User: The target is a CcdB family protein from Nevskia: MAQFRVYQNPRVAGRERIPFVLDVQSDVVELLPTRLVIPLVRDRLFPSRRIPRLNPGFSIKGHSVVLSPAEMGAVAASALVDPLADLSAQRTDIIAALDLLFTGI

The starting binder is a nanobody, numbered sequentially along its chain: QVKLEESGGGLVQAGRSLRLSCAASEHLLRFLGMGWFRQAPGKERESVAVIIIVVDHTSYADSVKGRFTISRDNAKKTLYLQMNSLKPEDTAVYYCAAKRIGSTDGNSWGQGTQVTVSS

Predicted complex (target, then binder):
């Protein structure tokens, strides 16, 4: 299990809107039974409020999704199985979104 | 609401150092990020140094790179700013800010601490 891996959303009821989640938990954060994840929302269900720097887009398993950092939350680490993608090459865009969410600039 | 209390400000001569502290009322791992901002008289508040805790990423304003260092002590619930090689243009009120993970509110802010650098 590594930072910036993409998983199926463990909450079945929300998968139409949020098919995937992105693990953003740093290695230097205390090891807990939970992981911090950011929803990857289907692009077509997000567009009215999208800010490209806050909500960067990705293609995951042929699906067009956008990052929703404001909806970040914790999930059980045991619920994150079978990583579907690795977004570590796009870490700069992900970190910039989190920076914007915090600083507002 | 999170409480943030800054300390360590004061009057110092140019070229000297100060260390600011920000004590938080909650464990720092509850925050998306923490940072130091400053506001000089007649100017808008600006970001100085930020740590995005969830991804362990630190960034600095260009004007302070190489001179200032942000750090934290999780056990003490304290954020620090080490300010070296201070210049008169660093004179400002310095604010600590934090944003709780998942919060829809704005950032929590401290009351600020004055830093005055004499030439």
């Amino acid at each position: 299990m590594a930072q910036f891996r993409v998983y199926q959303n463990p909450r079945v009821a929300g998968r139409e809107r949020i098919p995937f989640v992105l693990d953003v938990q740093s290695d230097v954060v205390e090891l807990l039974p939970t992981r911090l994840v950011i929803p990857l929302v289907r692009d077509r269900l997000f567009p009215s409020r999208r800010i490209p720097r806050l909500n960067p887009g990705f293609s995951i398993k042929g699906h067009s999704v956008v990052l929703s950092p404001a909806e970040m939350g914790a999930v059980a680490a045991s619920a994150l199985v079978d990583p579907l993608a690795d977004l570590s090459a796009q870490r700069t865009d992900i970190i910039a979104a989190l920076d914007l969410l915090f600083t507002g600039i | 609401q999170v409480k943030l209390e800054e300390s360590g400000g004061g009057l110092v001569q140019a070229g000297r150092s100060l260390r600011l502290s920000c004590a938080a009322s909650e464990h720092l791992l509850r925050f998306l990020g923490m940072g130091w901002f400053r506001q000089a008289p007649g100017k808008e508040r600006e970001s100085v140094a930020v740590i995005i805790i969830v991804v362990d990423h630190t960034s600095y304003a260009d004007s302070v790179k190489g001179r200032f260092t942000i750090s934290r002590d999780n056990a003490k619930k304290t954020l620090y700013l080490q300010m070296n090689s201070l210049k008169p243009e660093d004179t400002a009120v310095y604010y600590c800010a934090a944003k709780r993970i998942g919060s829809t509110d704005g950032n929590s802010w401290g009351q600020g601490t004055q830093v005055t650098v004499s030439s």

Model: All structures and effects described here come from computational predictions of the binding interface, not from measurements.

User: The first step makes D56L and S59L in the binder's CDR2. Asp56 rests against target Val28, and Ser59 just grazes target Asp99. Is the pair likely to harm binding?

Model: Yes, it is predicted to be very harmful, so the starting design remains the parent. No reliable bound arrangement emerges. Leucine may be a poor neighbour for the target's charged Asp99, but either replacement could be responsible.

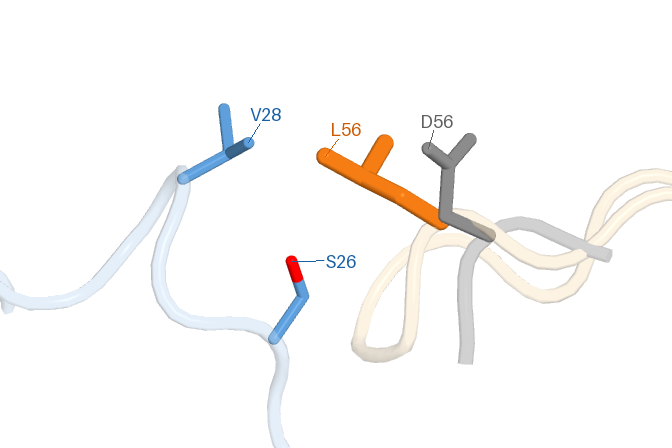
D56L near target Ser26 and Val28, with the old side chain gray, the new one orange and target residues blue. Throughout, dashed lines are the polar contacts of just the one model drawn; some don't hold up in repeat predictions, and the text doesn't count them.

User: Next are L29F in CDR1 and K99R in CDR3. Leu29 touches target Val29 and Glu30, while Lys99 lies against target Leu101 and Phe102. How does this variant's predicted binding compare with the parent's?

Model: It is about the same, and the parent stays. Arg99 keeps both of lysine's contacts, as suits a similarly long, positive side chain. Phe29 finds no lasting partner, which suggests Leu29's contacts matter little.

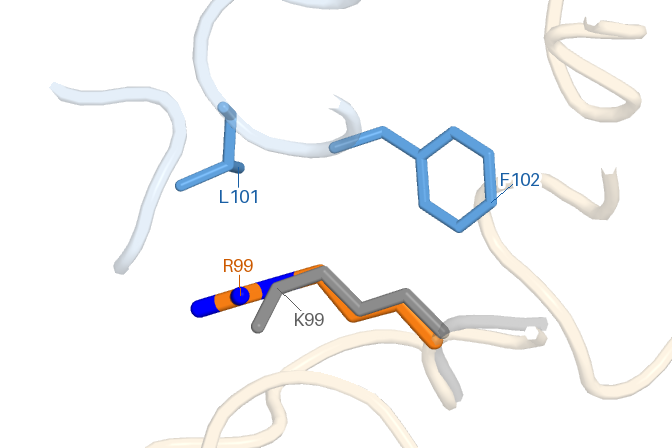
K99R beside target Leu101 and Phe102.

User: L29K changes that same leucine, together with A97I in CDR3, where alanine brushes target Phe102. Do they make the modelled association less stable?

Model: Yes, predicted stability falls, and neither is kept. Lys29 has no consistent target contact. Ile97 presses on Phe102, but the binder's framework Phe37 loses its contact with that ring. The branched isoleucine may crowd the site, though lysine could also contribute.

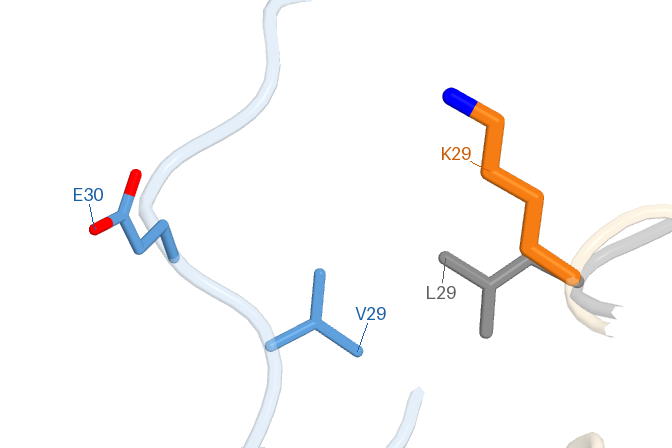
L29K near target Val29 and Glu30.

User: K99Y alone replaces the lysine lying against target Leu101 and Phe102. Does it favour or disfavour binding?

Model: It is predicted to disfavour binding and is set aside. Tyr99 touches the same two residues, while binder Ile52 loses contact with target Asp99. The stiffer ring may shift the fit in this parent.

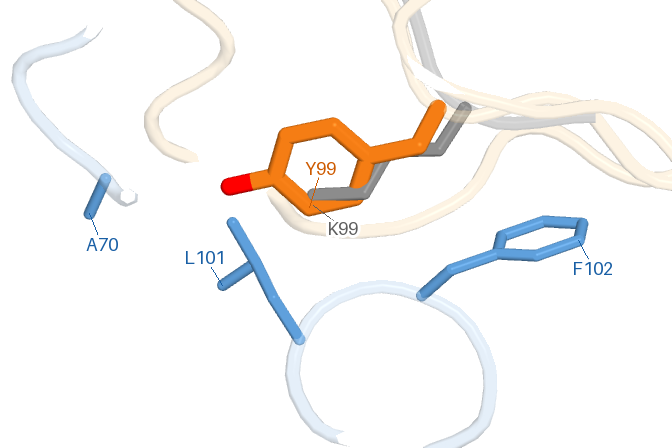
K99Y among target Ala70, Leu101 and Phe102.

User: G33F changes a CDR1 glycine that only skims target Phe102. Is that likely to be harmful?

Model: Yes, the predicted harm is large, and glycine stays. The complex can no longer be modelled with confidence. There is probably too little room here for an aromatic ring.

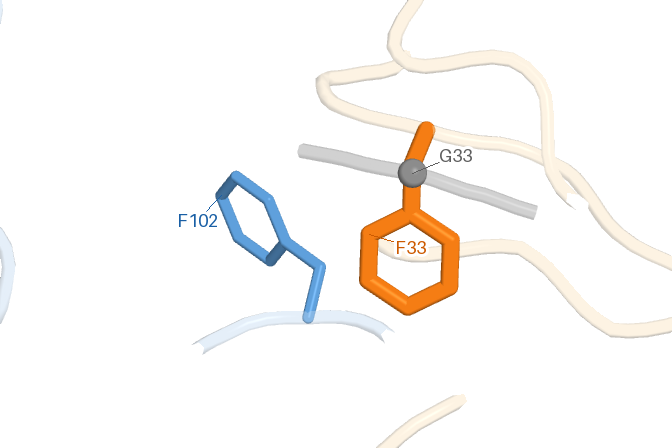
G33F next to target Phe102.

User: G33A changes that glycine near target Phe102, and S59R changes the serine at the edge of target Asp99. How does this pair compare with the parent?

Model: It is predicted to bind more tightly and becomes the new parent. Ala33 sits against Phe102, and Arg59 forms a salt bridge with Asp99. Binder Ala97 also settles onto Phe102 as Ile52 leaves it. A gap-filling methyl group and a complementary charge could both help, but their shares can't be separated.

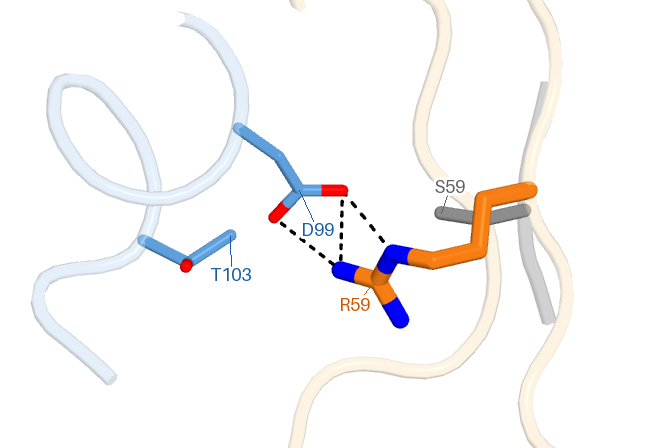
S59R with target Asp99 and Thr103.

User: Now K99Y is made in this parent, where Lys99 still meets target Leu101 and Phe102. Does the modelled association become less stable?

Model: No, it is predicted to become more stable, and Tyr99 is carried forward. It keeps both contacts, while binder Leu32 gains on target Leu98 and lets go of Leu101. The same replacement hurt earlier, so Ala33, Arg59 or both may seat the binder in a way that suits the ring.

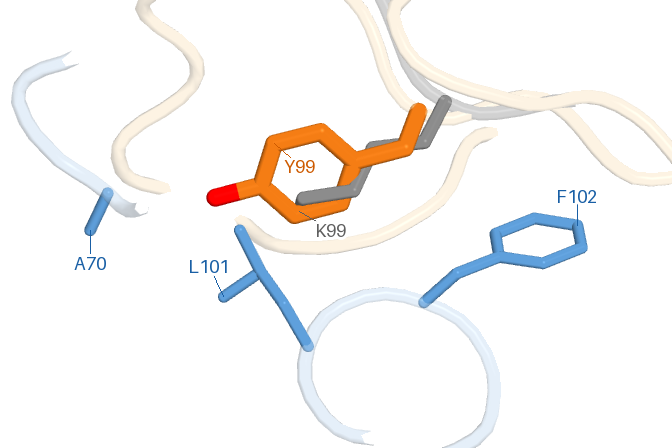
K99Y with target Ala70, Leu101 and Phe102.

User: V50L alters a CDR2 valine that rests on target Phe102. Does it favour or disfavour binding?

Model: It does neither in the prediction, so valine stays. Leu50 makes the same contact, and either aliphatic side chain seems adequate.

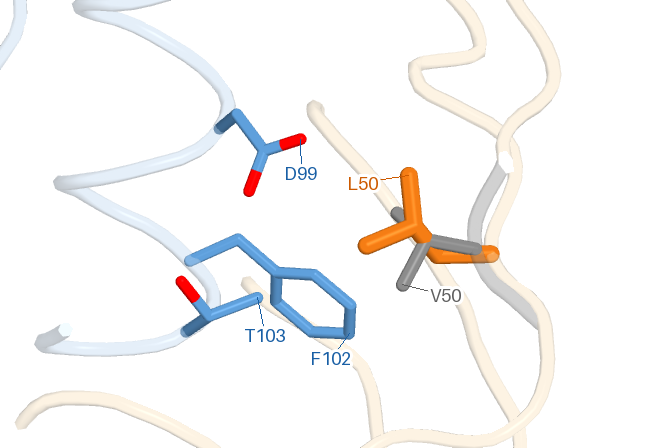
V50L near target Asp99, Phe102 and Thr103.

User: The next step pairs D56N with Y99L. Asp56 touches target Val28, and Tyr99 covers target Leu101 and Phe102. Is this likely to be harmful?

Model: Yes, binding is expected to weaken, and both are dropped. Asn56 leaves Val28 and only grazes target Ser26. Leu99 retains both partners but offers less surface than tyrosine. Either difference could explain the loss.

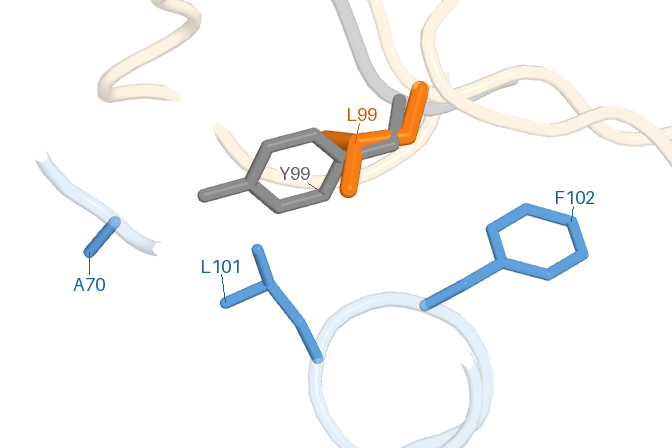
Y99L beside target Ala70, Leu101 and Phe102.

User: A97I now comes alone, with Ala97 nestled against target Phe102. How does the variant compare with the parent?

Model: It is predicted to bind far more weakly and is rejected. No dependable docking is found. With Ala33 now also against Phe102, isoleucine may have even less room than before.

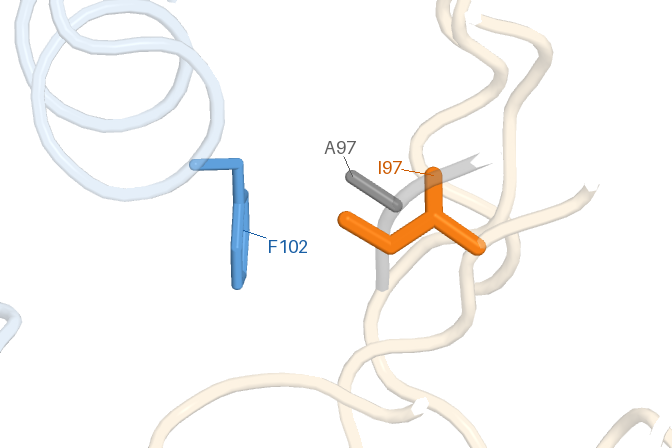
A97I next to target Phe102.

User: I101T changes a CDR3 isoleucine that contacts target Leu36 and Met72. Does it destabilise the modelled association?

Model: Yes, predicted stability drops, so Ile101 stays. Thr101 keeps Met72 but loses Leu36. A smaller, more polar side chain probably covers this hydrophobic patch less well.

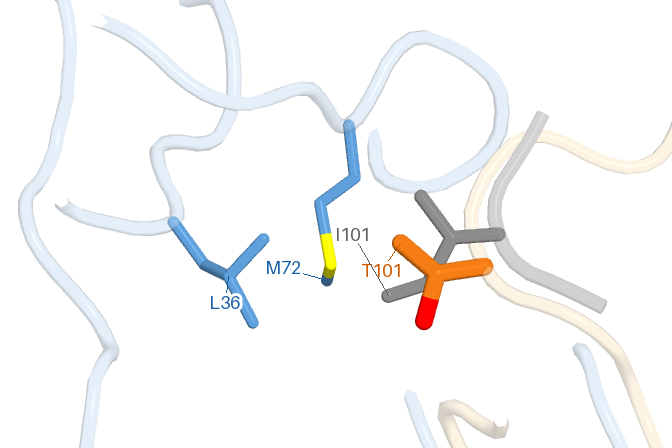
I101T with target Leu36 and Met72.

User: Next come L32M in CDR1 and V54R in CDR2. Binder Leu32 touches target Met72 and Leu98. Val54 touches target Leu36 and Met72, with a backbone-to-backbone hydrogen bond to Ser26. Does the pair favour or disfavour binding?

Model: It is predicted to favour binding, and both enter the parent. Met32 lies against target Met72 and Leu101. Arg54 keeps the Ser26 bond, adds hydrogen bonds to target Gln25 and Thr34, and lies along target Gln25, Leu32 and Leu36. Binder Val55 also gains a backbone hydrogen bond to target Gln3, and Ile101 moves from target Met72 to Gly73. Arginine's long stem and polar tip seem suited to this mixed surface, although methionine may share the credit.

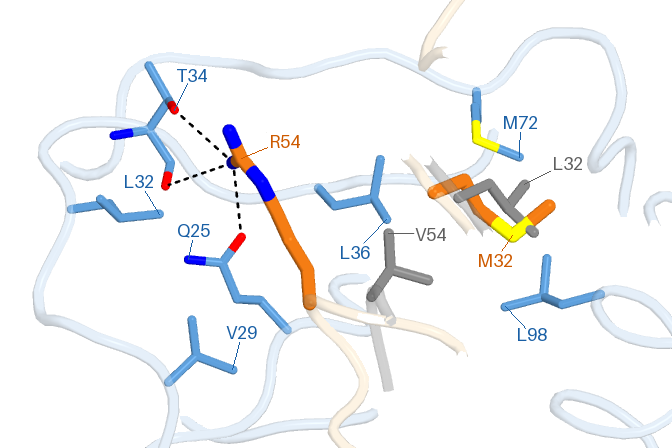
V54R and L32M among target Gln25, Leu32, Thr34, Leu36, Met72 and Leu98.

User: R54F replaces that arginine, with its bonds to target Gln25, Thr34 and Ser26. Is it likely to be harmful?

Model: Yes, weaker binding is predicted, and Arg54 stays. Phe54 contacts target Gln25, Val29 and Leu36 and keeps the Ser26 backbone bond. The bonds to Gln25 and Thr34 disappear, as does Val55's bond to Gln3. Hydrophobic contact apparently can't replace that polar network.

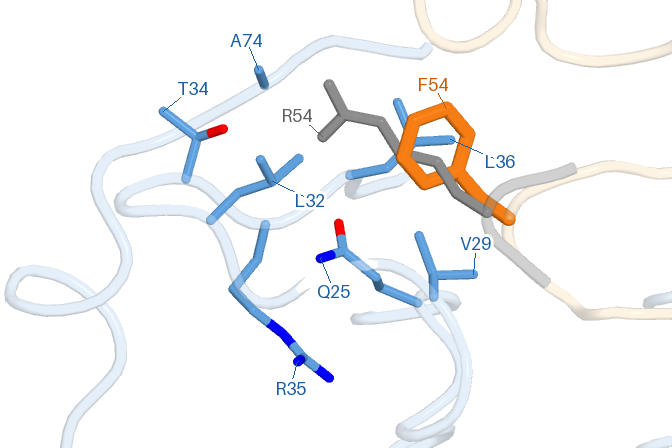
R54F near target Gln25, Val29, Thr34 and Leu36.

User: V55Y and D56A change neighbours in CDR2. Val55 touches target Val24 and Ile95 besides bonding to Gln3, and Asp56 rests on target Val28. How does this variant compare with the parent?

Model: It is predicted to bind much more weakly and is discarded. Tyr55 reaches target Phe4, Val24, Ile95 and Leu98 but loses the Gln3 bond. Ala56 makes only glancing contacts, and binder Ile52 leaves target Asp99. Tyrosine may push the loop out of place, or Asp56 may be needed to support it.

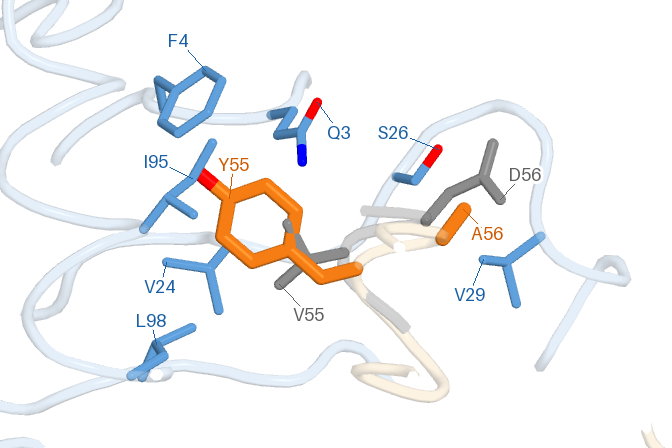
V55Y and D56A near target Gln3, Phe4, Val24, Ser26, Ile95 and Leu98.

User: Y99W changes the ring that lies on target Leu101 and Phe102. Does the modelled association become less stable?

Model: Yes, it is computed to be less stable, so Tyr99 remains. Trp99 keeps Phe102, but both it and binder Met32 lose Leu101. Binder Phe37 loses target Phe102 and Thr103, which other residues pick up. The larger ring probably shifts the binder along this helix.

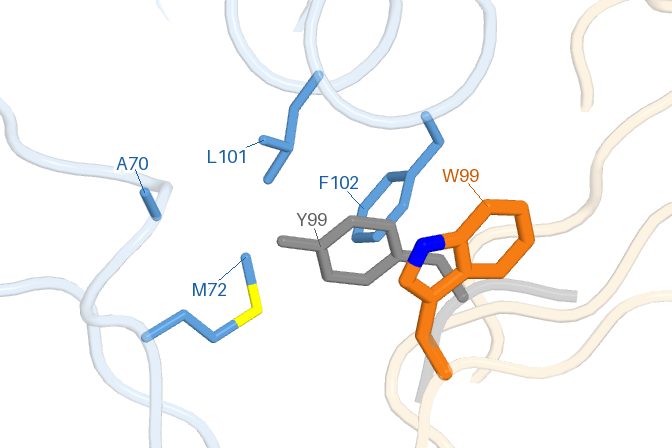
Y99W with target Ala70, Met72, Leu101 and Phe102.

User: A33L and R54H come together. Ala33 abuts target Phe102, and Arg54's side chain bonds to target Gln25 and Thr34. Do they favour or disfavour binding?

Model: They are predicted to disfavour it strongly, and neither is kept. No convincing complex forms. Leucine may overfill position 33, as phenylalanine seemed to, and histidine lacks arginine's reach. Either could be the cause.

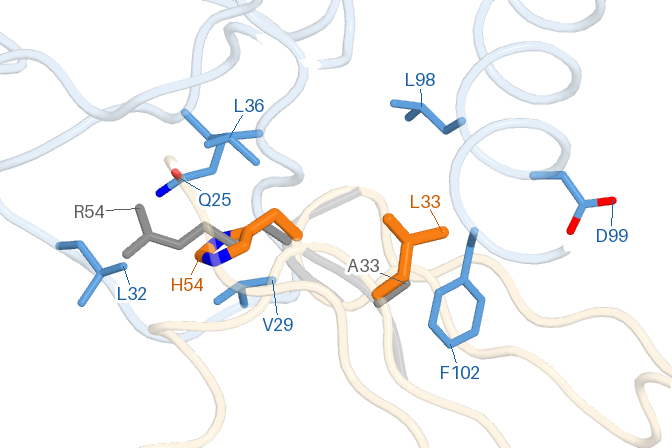
R54H and A33L near target Gln25, Leu36, Leu98 and Phe102.

User: G35N changes another CDR1 glycine that is only just in contact with target Phe102. Is it likely to be harmful?

Model: Yes, predicted binding weakens, and glycine is retained. Asn35 hydrogen-bonds to Phe102's backbone, but binder Phe37 loses Phe102 and Thr103, and Met32 slides from target Leu101 to Phe102. The new bond apparently doesn't repay the disturbed packing.

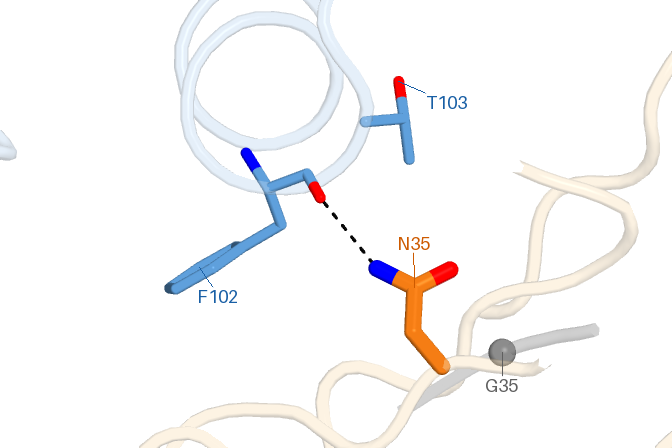
G35N beside target Phe102 and Thr103.

User: G35R puts arginine at that same glycine beside target Phe102. How does it compare with the parent?

Model: It is predicted to bind far more weakly and is not kept. Arg35 bonds to Phe102's backbone and leans on that residue, yet Phe37 and Met32 lose the same contacts as with asparagine. A longer side chain faring worse suggests a shortage of space.

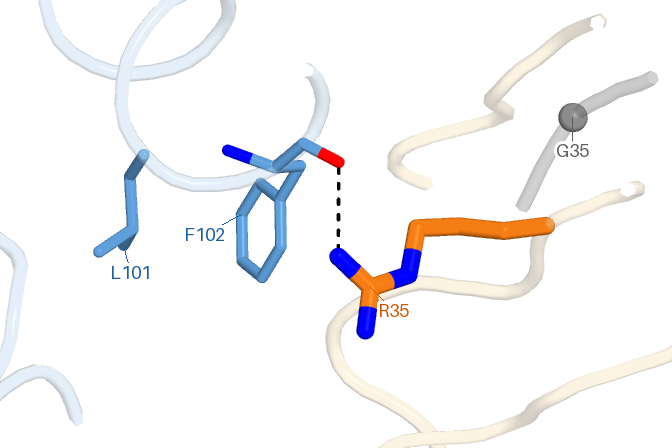
G35R beside target Leu101 and Phe102.

User: Which design is best overall, and what does this target want from a binder?

Model: The best carries L32M, G33A, V54R, S59R and K99Y. It has a confidently modelled interface and is predicted to bind far better than the start.

Its sequence is: QVKLEESGGGLVQAGRSLRLSCAASEHLLRFMAMGWFRQAPGKERESVAVIIIRVDHTRYADSVKGRFTISRDNAKKTLYLQMNSLKPEDTAVYYCAAYRIGSTDGNSWGQGTQVTVSS

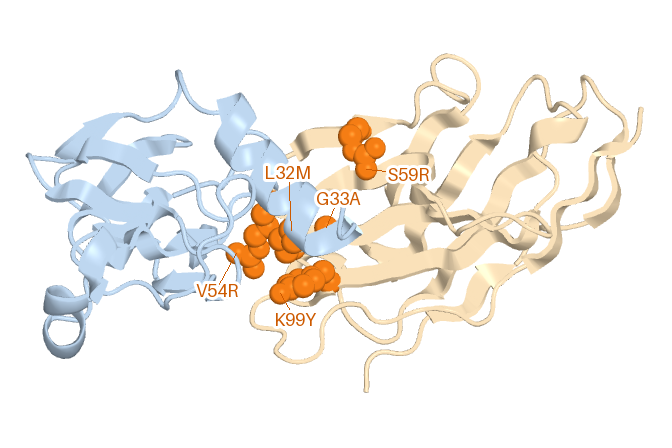
The whole final complex, with the target pale blue, the binder pale orange and the side chains that differ from the start as orange spheres.

The predictions favour a close fit around target Phe102, enclosed by the binder's Phe37, Tyr99, Asn107 and a valine or leucine at 50, with small residues at 33, 35 and 97. Tyrosine suits position 99 in the design that already has Ala33 and Arg59, the arginine pairing with target Asp99.

Elsewhere, they favour hydrophobic side chains at binder positions 32 and 101, facing target Met72, Leu101 and Leu36. Position 54 does best with arginine, which bonds to target Gln25 and Thr34 while its backbone holds Ser26. Val55 and Asp56 are best retained, though neither is changed alone.

They disfavour bulk at 33, 35 and 97, tryptophan at 99, threonine at 101, and new contacts that come at the cost of Phe37's packing against the target.